# Side-chain replacements in an antibody Fv designed against an Spx/MgsR family protein

Target, an Spx/MgsR family RNA polymerase-binding regulatory protein: MSITLYGIHNCDTCRKARRWLDEQGINHGWHDLRKDGLDDAMVNRWLDEIGSDKLINRRGPSWRKLTDKDKDRANEGDAAVFVANPTIIKRPVLNQNGTLRVGFQADDWTTLFKR

Starting Fv, with heavy (HC) and light (LC) variable domains: VH: DVQLQESGPSLVKPSQTLSLTCSVTGDSITDGRWSWIRKFPGNRLEYMGYVGDSGKAVYNPSLKSRISITRDTSKNQYYLDLNSVTTEDTATYYCANHPLQYWGQGTLVTVSA VL: DIVLTQSPATLSVTPGNSVSLSCRASQSVAFLLHWYQQKSHESPRLLIKFANERLSGIPSRFSGSGSGTDFTLSINSVETEDFGMYFCQQRNSKPSTFGGGTKLEIK

The site comprised helical target residues within Asp40–Lys54, together with Asn75, Glu76 and the loop residues Gly51, Arg58 and Gly77. It was largely acidic, with target Asp48 and Glu49 lying beside the basic Arg45. All structures and outcomes here were model predictions, not experimental results.

Numbering is sequential along each chain, and residues without an HC or LC label belong to the target. Each trial was built on and compared with the working design, the best sequence up to that point.

## Trial 1: LC Ala30→Leu + LC Arg91→Tyr

LC Ala30 (CDR-L1) grazed Ala41, while LC Arg91 (CDR-L3) lay against Asp48 and formed a salt bridge with it. Once both replacements were in the sequence, predicted affinity was far lower, and they were discarded. No reliable binding pose emerged. Losing the charge partner of Asp48 was a plausible cause, although the larger leucine may have contributed.

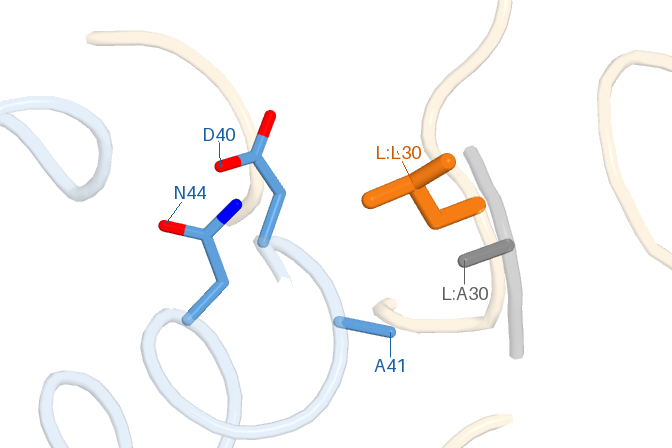
LC Ala30→Leu near Asp40, Ala41 and Asn44, with the old side chain gray, the new one orange and target residues blue. Here and below, any dashes link polar atoms that lie close in one sampled model; the text follows the consensus of the predictions, so the two can differ.

## Trial 2: LC Phe50→Tyr

LC Phe50 (CDR-L2) rested on Arg45, Asp48 and Glu49. For this variant, predicted binding improved, and it became the working design. Tyrosine still packed against Arg45 and Asp48 and added a hydrogen bond to Asp48. Its hydroxyl probably suited the charged surface by giving the carboxylate a donor without sacrificing the ring.

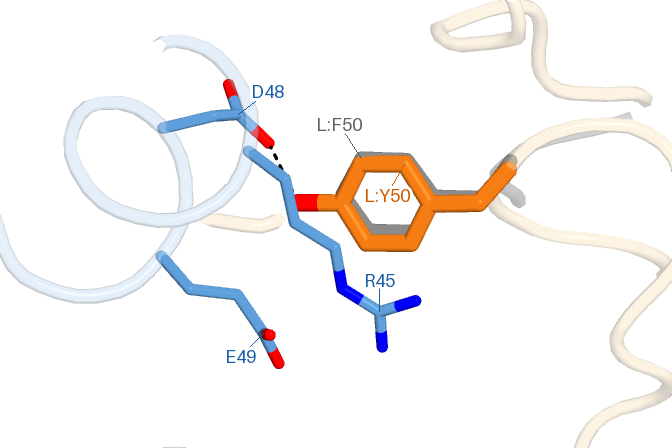
LC Phe50→Tyr beside Arg45, Asp48 and Glu49.

## Trial 3: HC His98→Gly + LC Tyr50→Phe + LC Asn92→Asp

HC His98 (CDR-H3) touched Asp48 and hydrogen-bonded to its backbone, LC Tyr50 bonded to the same residue, and LC Asn92 (CDR-L3) bonded to Asn44. Introducing these replacements sharply lowered predicted affinity, and none was kept. The complex could not be modelled with confidence. Phenylalanine had supported a pose in the starting design, so the missing histidine or the added negative charge probably contributed.

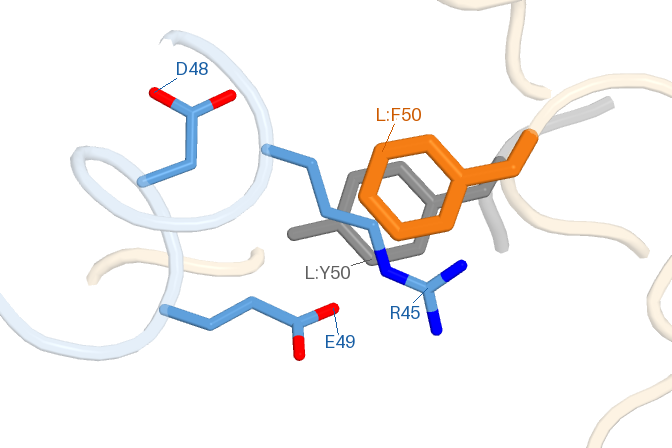
LC Tyr50→Phe beside Arg45, Asp48 and Glu49.

## Trial 4: HC Arg33→Lys + LC Lys49→Thr + LC Arg91→His

HC Arg33 (CDR-H1) hydrogen-bonded to the backbone of Leu47 and Asp48. The framework residue LC Lys49 sat near the like-charged Arg45, and LC Arg91 paired with Asp48. Under this variant, interaction was predicted to be strongly disfavoured, and the working design stood. No dependable pose was found. Any relief of repulsion near Arg45 was presumably outweighed by the loss of the arginines.

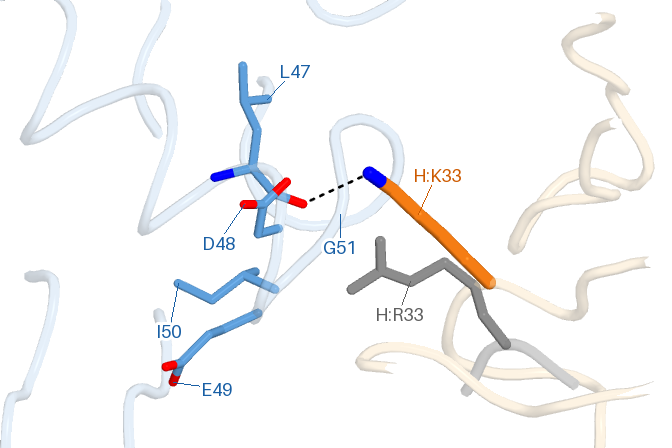
HC Arg33→Lys beside the target stretch from Leu47 to Gly51.

## Trial 5: HC Arg33→Lys + HC Asp53→Met

HC Arg33 held the backbone of Leu47 and Asp48, and HC Asp53 (CDR-H2) formed a salt bridge with Lys54 in this comparison. With both replacements in place, predicted affinity was lower, and they were dropped. The lysine only brushed Leu47, and the methionine scarcely reached target Asp53. Lysine retained the charge but apparently could not reproduce the guanidinium's backbone bonds, while methionine could form no salt bridge.

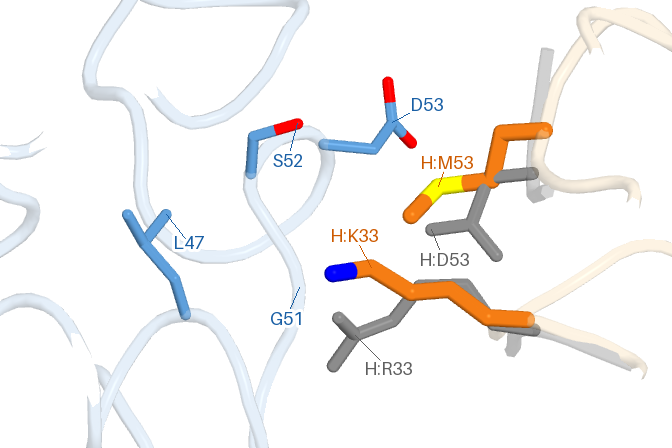
HC Arg33→Lys + HC Asp53→Met near target Leu47, Gly51, Ser52 and Asp53, with the old binder overlaid on the new pose.

## Trial 6: HC Pro99→Arg + LC Ser96→Arg

Neither HC Pro99 (CDR-H3) nor LC Ser96 (CDR-L3) had a steady target contact. For the double variant, computed binding improved, and both replacements entered the working design.

HC Arg99 packed against Glu49, forming a salt bridge and a bond to its backbone, while LC Arg96 paired with Asp48. LC Tyr50 gained a hydrogen bond to Glu49 and LC Lys49 one to the Gly98 backbone, although HC His98 no longer packed against Asp48. The long cationic side chains probably helped by reaching carboxylates that proline and serine could not.

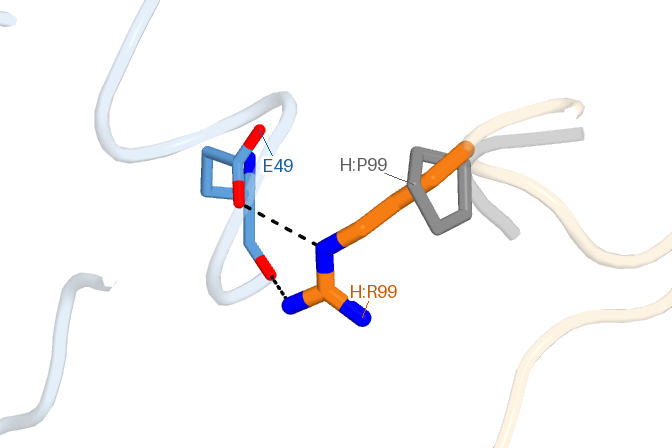
HC Pro99→Arg beside Glu49.

## Trial 7: HC Arg33→Thr + LC Arg91→Asn

HC Arg33 bonded to the backbone of Leu47 and Asp48, and LC Arg91 formed a salt bridge with Asp48. Introducing this pair greatly reduced predicted affinity, and it was not retained. Threonine lost steady contact, while asparagine still touched Asp48 and hydrogen-bonded to it. HC Arg99 also lost its backbone bond, and new CDR-H2 contacts with target Asp53 and Glu76 did not compensate. Short, neutral side chains appeared to be poor substitutes for these arginines.

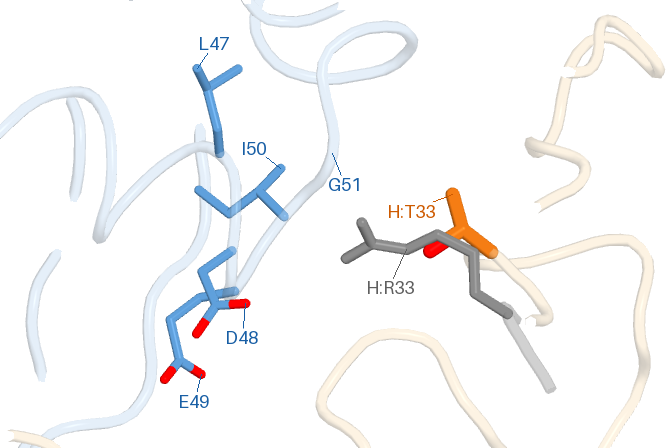
HC Arg33→Thr beside the target stretch from Leu47 to Gly51.

## Trial 8: HC Arg99→Asn + LC Phe31→Gly + LC Tyr50→Pro

HC Arg99 paired with Glu49, and LC Phe31 (CDR-L1) covered Ala41 and Arg45. LC Tyr50 lay on Arg45 and Glu49 and bonded to Asp48 and Glu49. Under this variant, modelled interaction was heavily disfavoured, so the working design was unchanged. None of the new residues held a steady contact, the pose shifted, and LC Glu53 lost its salt bridge with Arg45. Removing the rings and the charge together probably left this helix poorly supported.

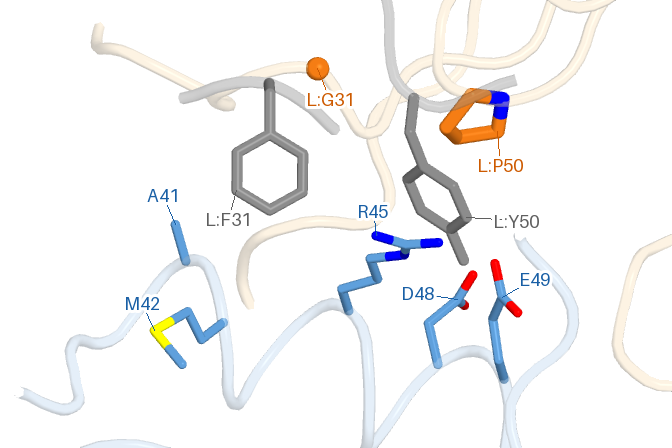
LC Phe31→Gly + LC Tyr50→Pro near Ala41, Met42, Arg45, Asp48 and Glu49.

## Trial 9: HC Asp53→Glu

HC Asp53 sat close to the like-charged target Asp53. Once glutamate was in the sequence, predicted affinity was essentially unchanged, and the replacement was not adopted. The longer side chain remained near the same carboxylate, so the repulsion presumably persisted.

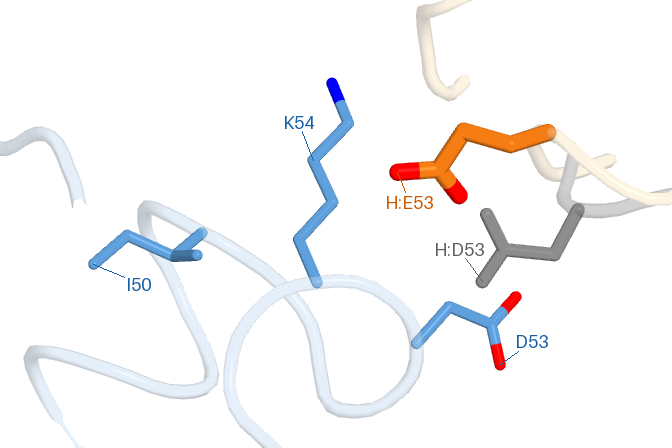
HC Asp53→Glu near target Ile50, Asp53 and Lys54.

## Trial 10: HC Asp53→Tyr + HC Arg99→Tyr

HC Asp53 faced target Asp53, while HC Arg99 engaged both the side chain and backbone of Glu49. For this variant, predicted binding deteriorated severely, and it was set aside. HC Tyr53 packed against and bonded to Asn44 and Asp48, whereas HC Tyr99 only skimmed Glu76, Gly77 and Asp78. LC Tyr50 lost its hold on Glu49. These distant new partners suggested that the Fv had reoriented, possibly for lack of the Glu49 salt bridge.

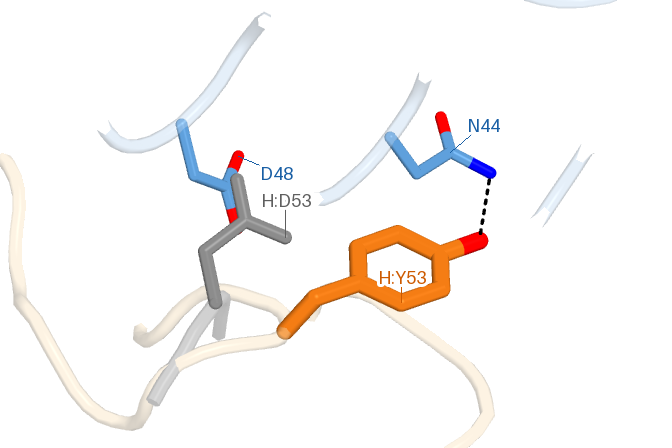
HC Asp53→Tyr near Asn44 and Asp48, with the old binder overlaid on the new pose.

## Trial 11: HC Arg99→Gln + LC Tyr50→Phe + LC Arg91→Gly

HC Arg99 and LC Arg91 formed salt bridges with Glu49 and Asp48, respectively, and LC Tyr50 hydrogen-bonded to both acids. Introducing these replacements lowered expected affinity substantially, and all were discarded. No trustworthy pose was obtained. Each removed a polar partner of the acidic pair, a likely cause, though their separate effects were unresolved.

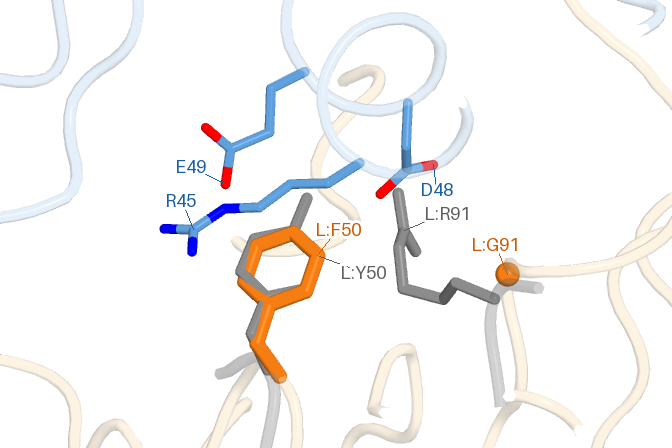
LC Tyr50→Phe + LC Arg91→Gly beside Arg45, Asp48 and Glu49.

## Trial 12: HC Asp53→Glu + LC Asn52→Ser

HC Asp53 lay near target Asp53, and LC Asn52 (CDR-L2) had no stable contact. Under this variant, predicted interaction was virtually unaffected, and the working design was retained. Glutamate kept the like-charge pairing and serine stayed out of contact, consistent with the neutral result. Added packing of LC Leu32 against Arg45 brought no evident benefit.

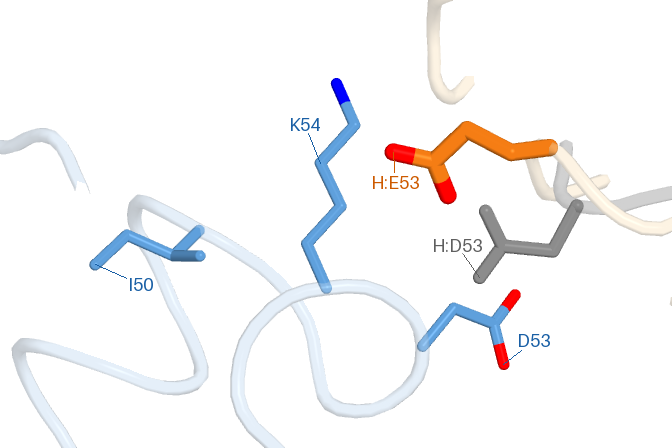
HC Asp53→Glu near target Ile50, Asp53 and Lys54.

## Trial 13: HC Gly32→Asp + HC Gly52→Arg + HC Asp53→Glu

HC Gly32 (CDR-H1) and HC Gly52 (CDR-H2) made no steady contact, and HC Asp53 neighboured target Asp53. Once these replacements were in the sequence, predicted affinity was higher, and all were carried forward.

HC Arg52 packed against target Asp53 and Asn75 and formed a salt bridge with the aspartate, despite lying near Arg58. HC Glu53 remained close to target Asp53 but now made a backbone hydrogen bond with it and paired with Lys54. HC Asp32 stayed out of contact. Packing on Gly51 and Glu76 was gained, while HC Arg99 and LC Lys49 lost their backbone bonds.

Because glutamate alone had been neutral, the new arginine probably contributed, giving the loop charges complementary to target Asp53 and Lys54. Its effect was not isolated.

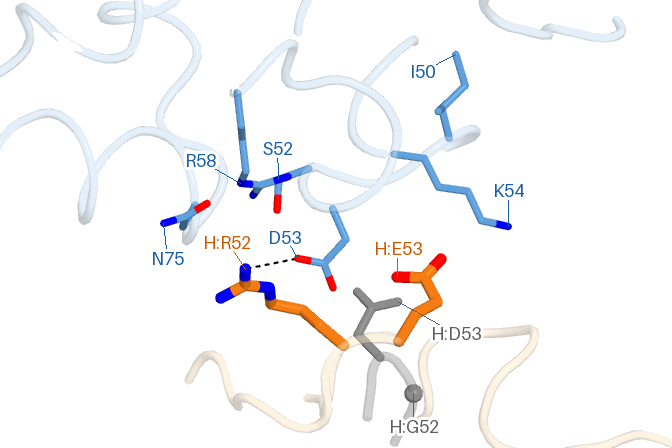
HC Gly52→Arg + HC Asp53→Glu near target Asp53, Lys54, Arg58 and Asn75.

## Trial 14: LC Tyr50→Phe + LC Arg96→Ser

LC Tyr50 hydrogen-bonded to Asp48 and Glu49, and LC Arg96 formed a salt bridge with Asp48. For this double reversion, modelled binding deteriorated, and it was not kept. Phenylalanine packed against Arg45, Asp48 and Glu49 without hydrogen bonds, and serine made no lasting contact. As in trial 2, packing alone seemed to serve these acids less well than packing with polar bonds.

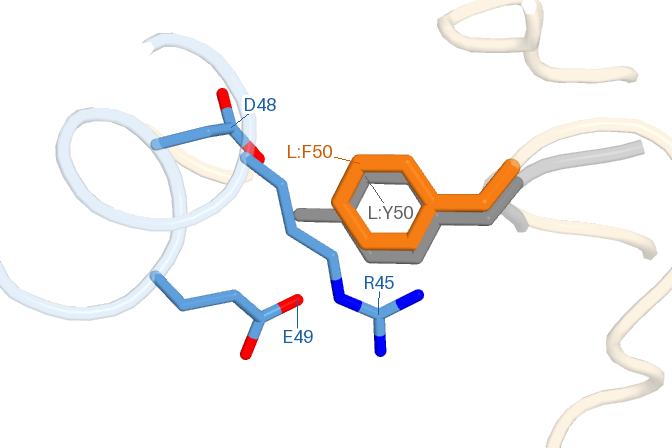
LC Tyr50→Phe beside Arg45, Asp48 and Glu49.

## Trial 15: HC His98→Tyr + LC Leu32→Phe + LC Tyr50→Thr

HC His98 only grazed Asp48, LC Leu32 (CDR-L1) nestled against Ala41, Asn44 and Arg45, and LC Tyr50 spanned Arg45, Asp48 and Glu49. Introducing these replacements drastically lowered predicted affinity, and the working design stood. The model settled on no reliable pose. Crowding by the new rings or the shorter reach of threonine could each have been responsible.

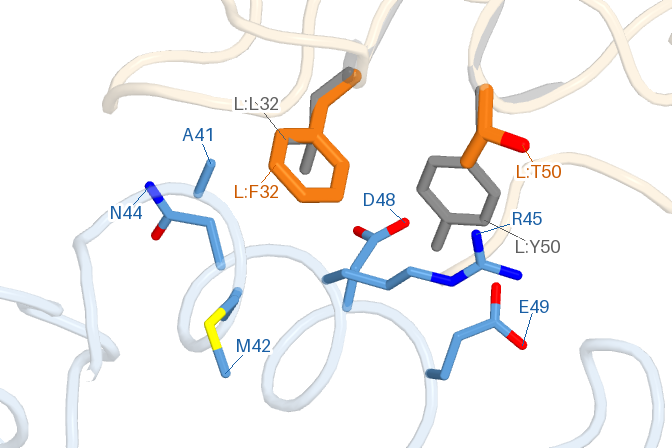
LC Leu32→Phe + LC Tyr50→Thr near Ala41, Asn44, Arg45, Asp48 and Glu49, with the variant overlaid on the earlier pose.

## Final design

The best design came from trial 13 and carried HC Gly32→Asp + HC Gly52→Arg + HC Asp53→Glu + HC Pro99→Arg + LC Phe50→Tyr + LC Ser96→Arg. It was predicted to bind far better than the starting Fv, and its interface was modelled with confidence.

Final sequence: VH: DVQLQESGPSLVKPSQTLSLTCSVTGDSITDDRWSWIRKFPGNRLEYMGYVRESGKAVYNPSLKSRISITRDTSKNQYYLDLNSVTTEDTATYYCANHRLQYWGQGTLVTVSA VL: DIVLTQSPATLSVTPGNSVSLSCRASQSVAFLLHWYQQKSHESPRLLIKYANERLSGIPSRFSGSGSGTDFTLSINSVETEDFGMYFCQQRNSKPRTFGGGTKLEIK

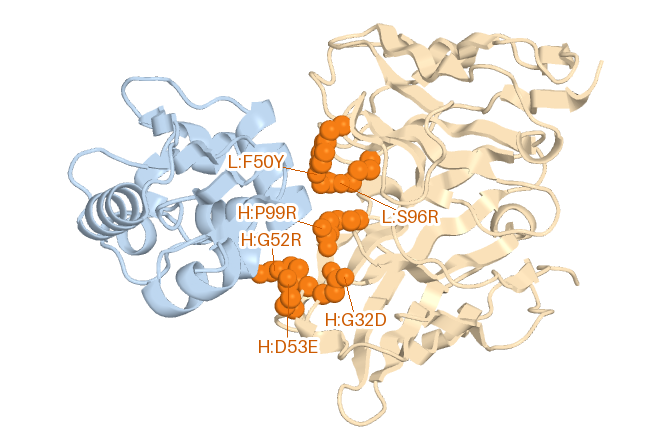
The final complex, with the target pale blue, the binder pale orange and side chains that differ from the start as orange spheres.

## What the predictions favoured

The predictions favoured long cationic side chains around the target's acids: LC Arg91 and LC Arg96 at Asp48, HC Arg99 at Glu49, and HC Arg52 at target Asp53. HC Arg33 supplied hydrogen bonds to the backbone of Leu47 and Asp48 that neither lysine nor threonine reproduced. At LC position 50, an aromatic ring with a hydroxyl was preferred, the only gain traced to a single replacement.

Around this core, the best design placed hydrophobic LC Phe31 and LC Leu32 against Ala41 and Arg45, and polar LC Asn92 at Asn44. Acidic side chains had basic partners, with LC Glu53 at Arg45 and HC Glu53 at Lys54.

The predictions argued against replacing HC Arg33, HC Arg99 or LC Arg91, and against removing the ring or hydroxyl of LC Tyr50. Every such variant fared worse, although each carried other replacements, so the cost at any one position remained an inference.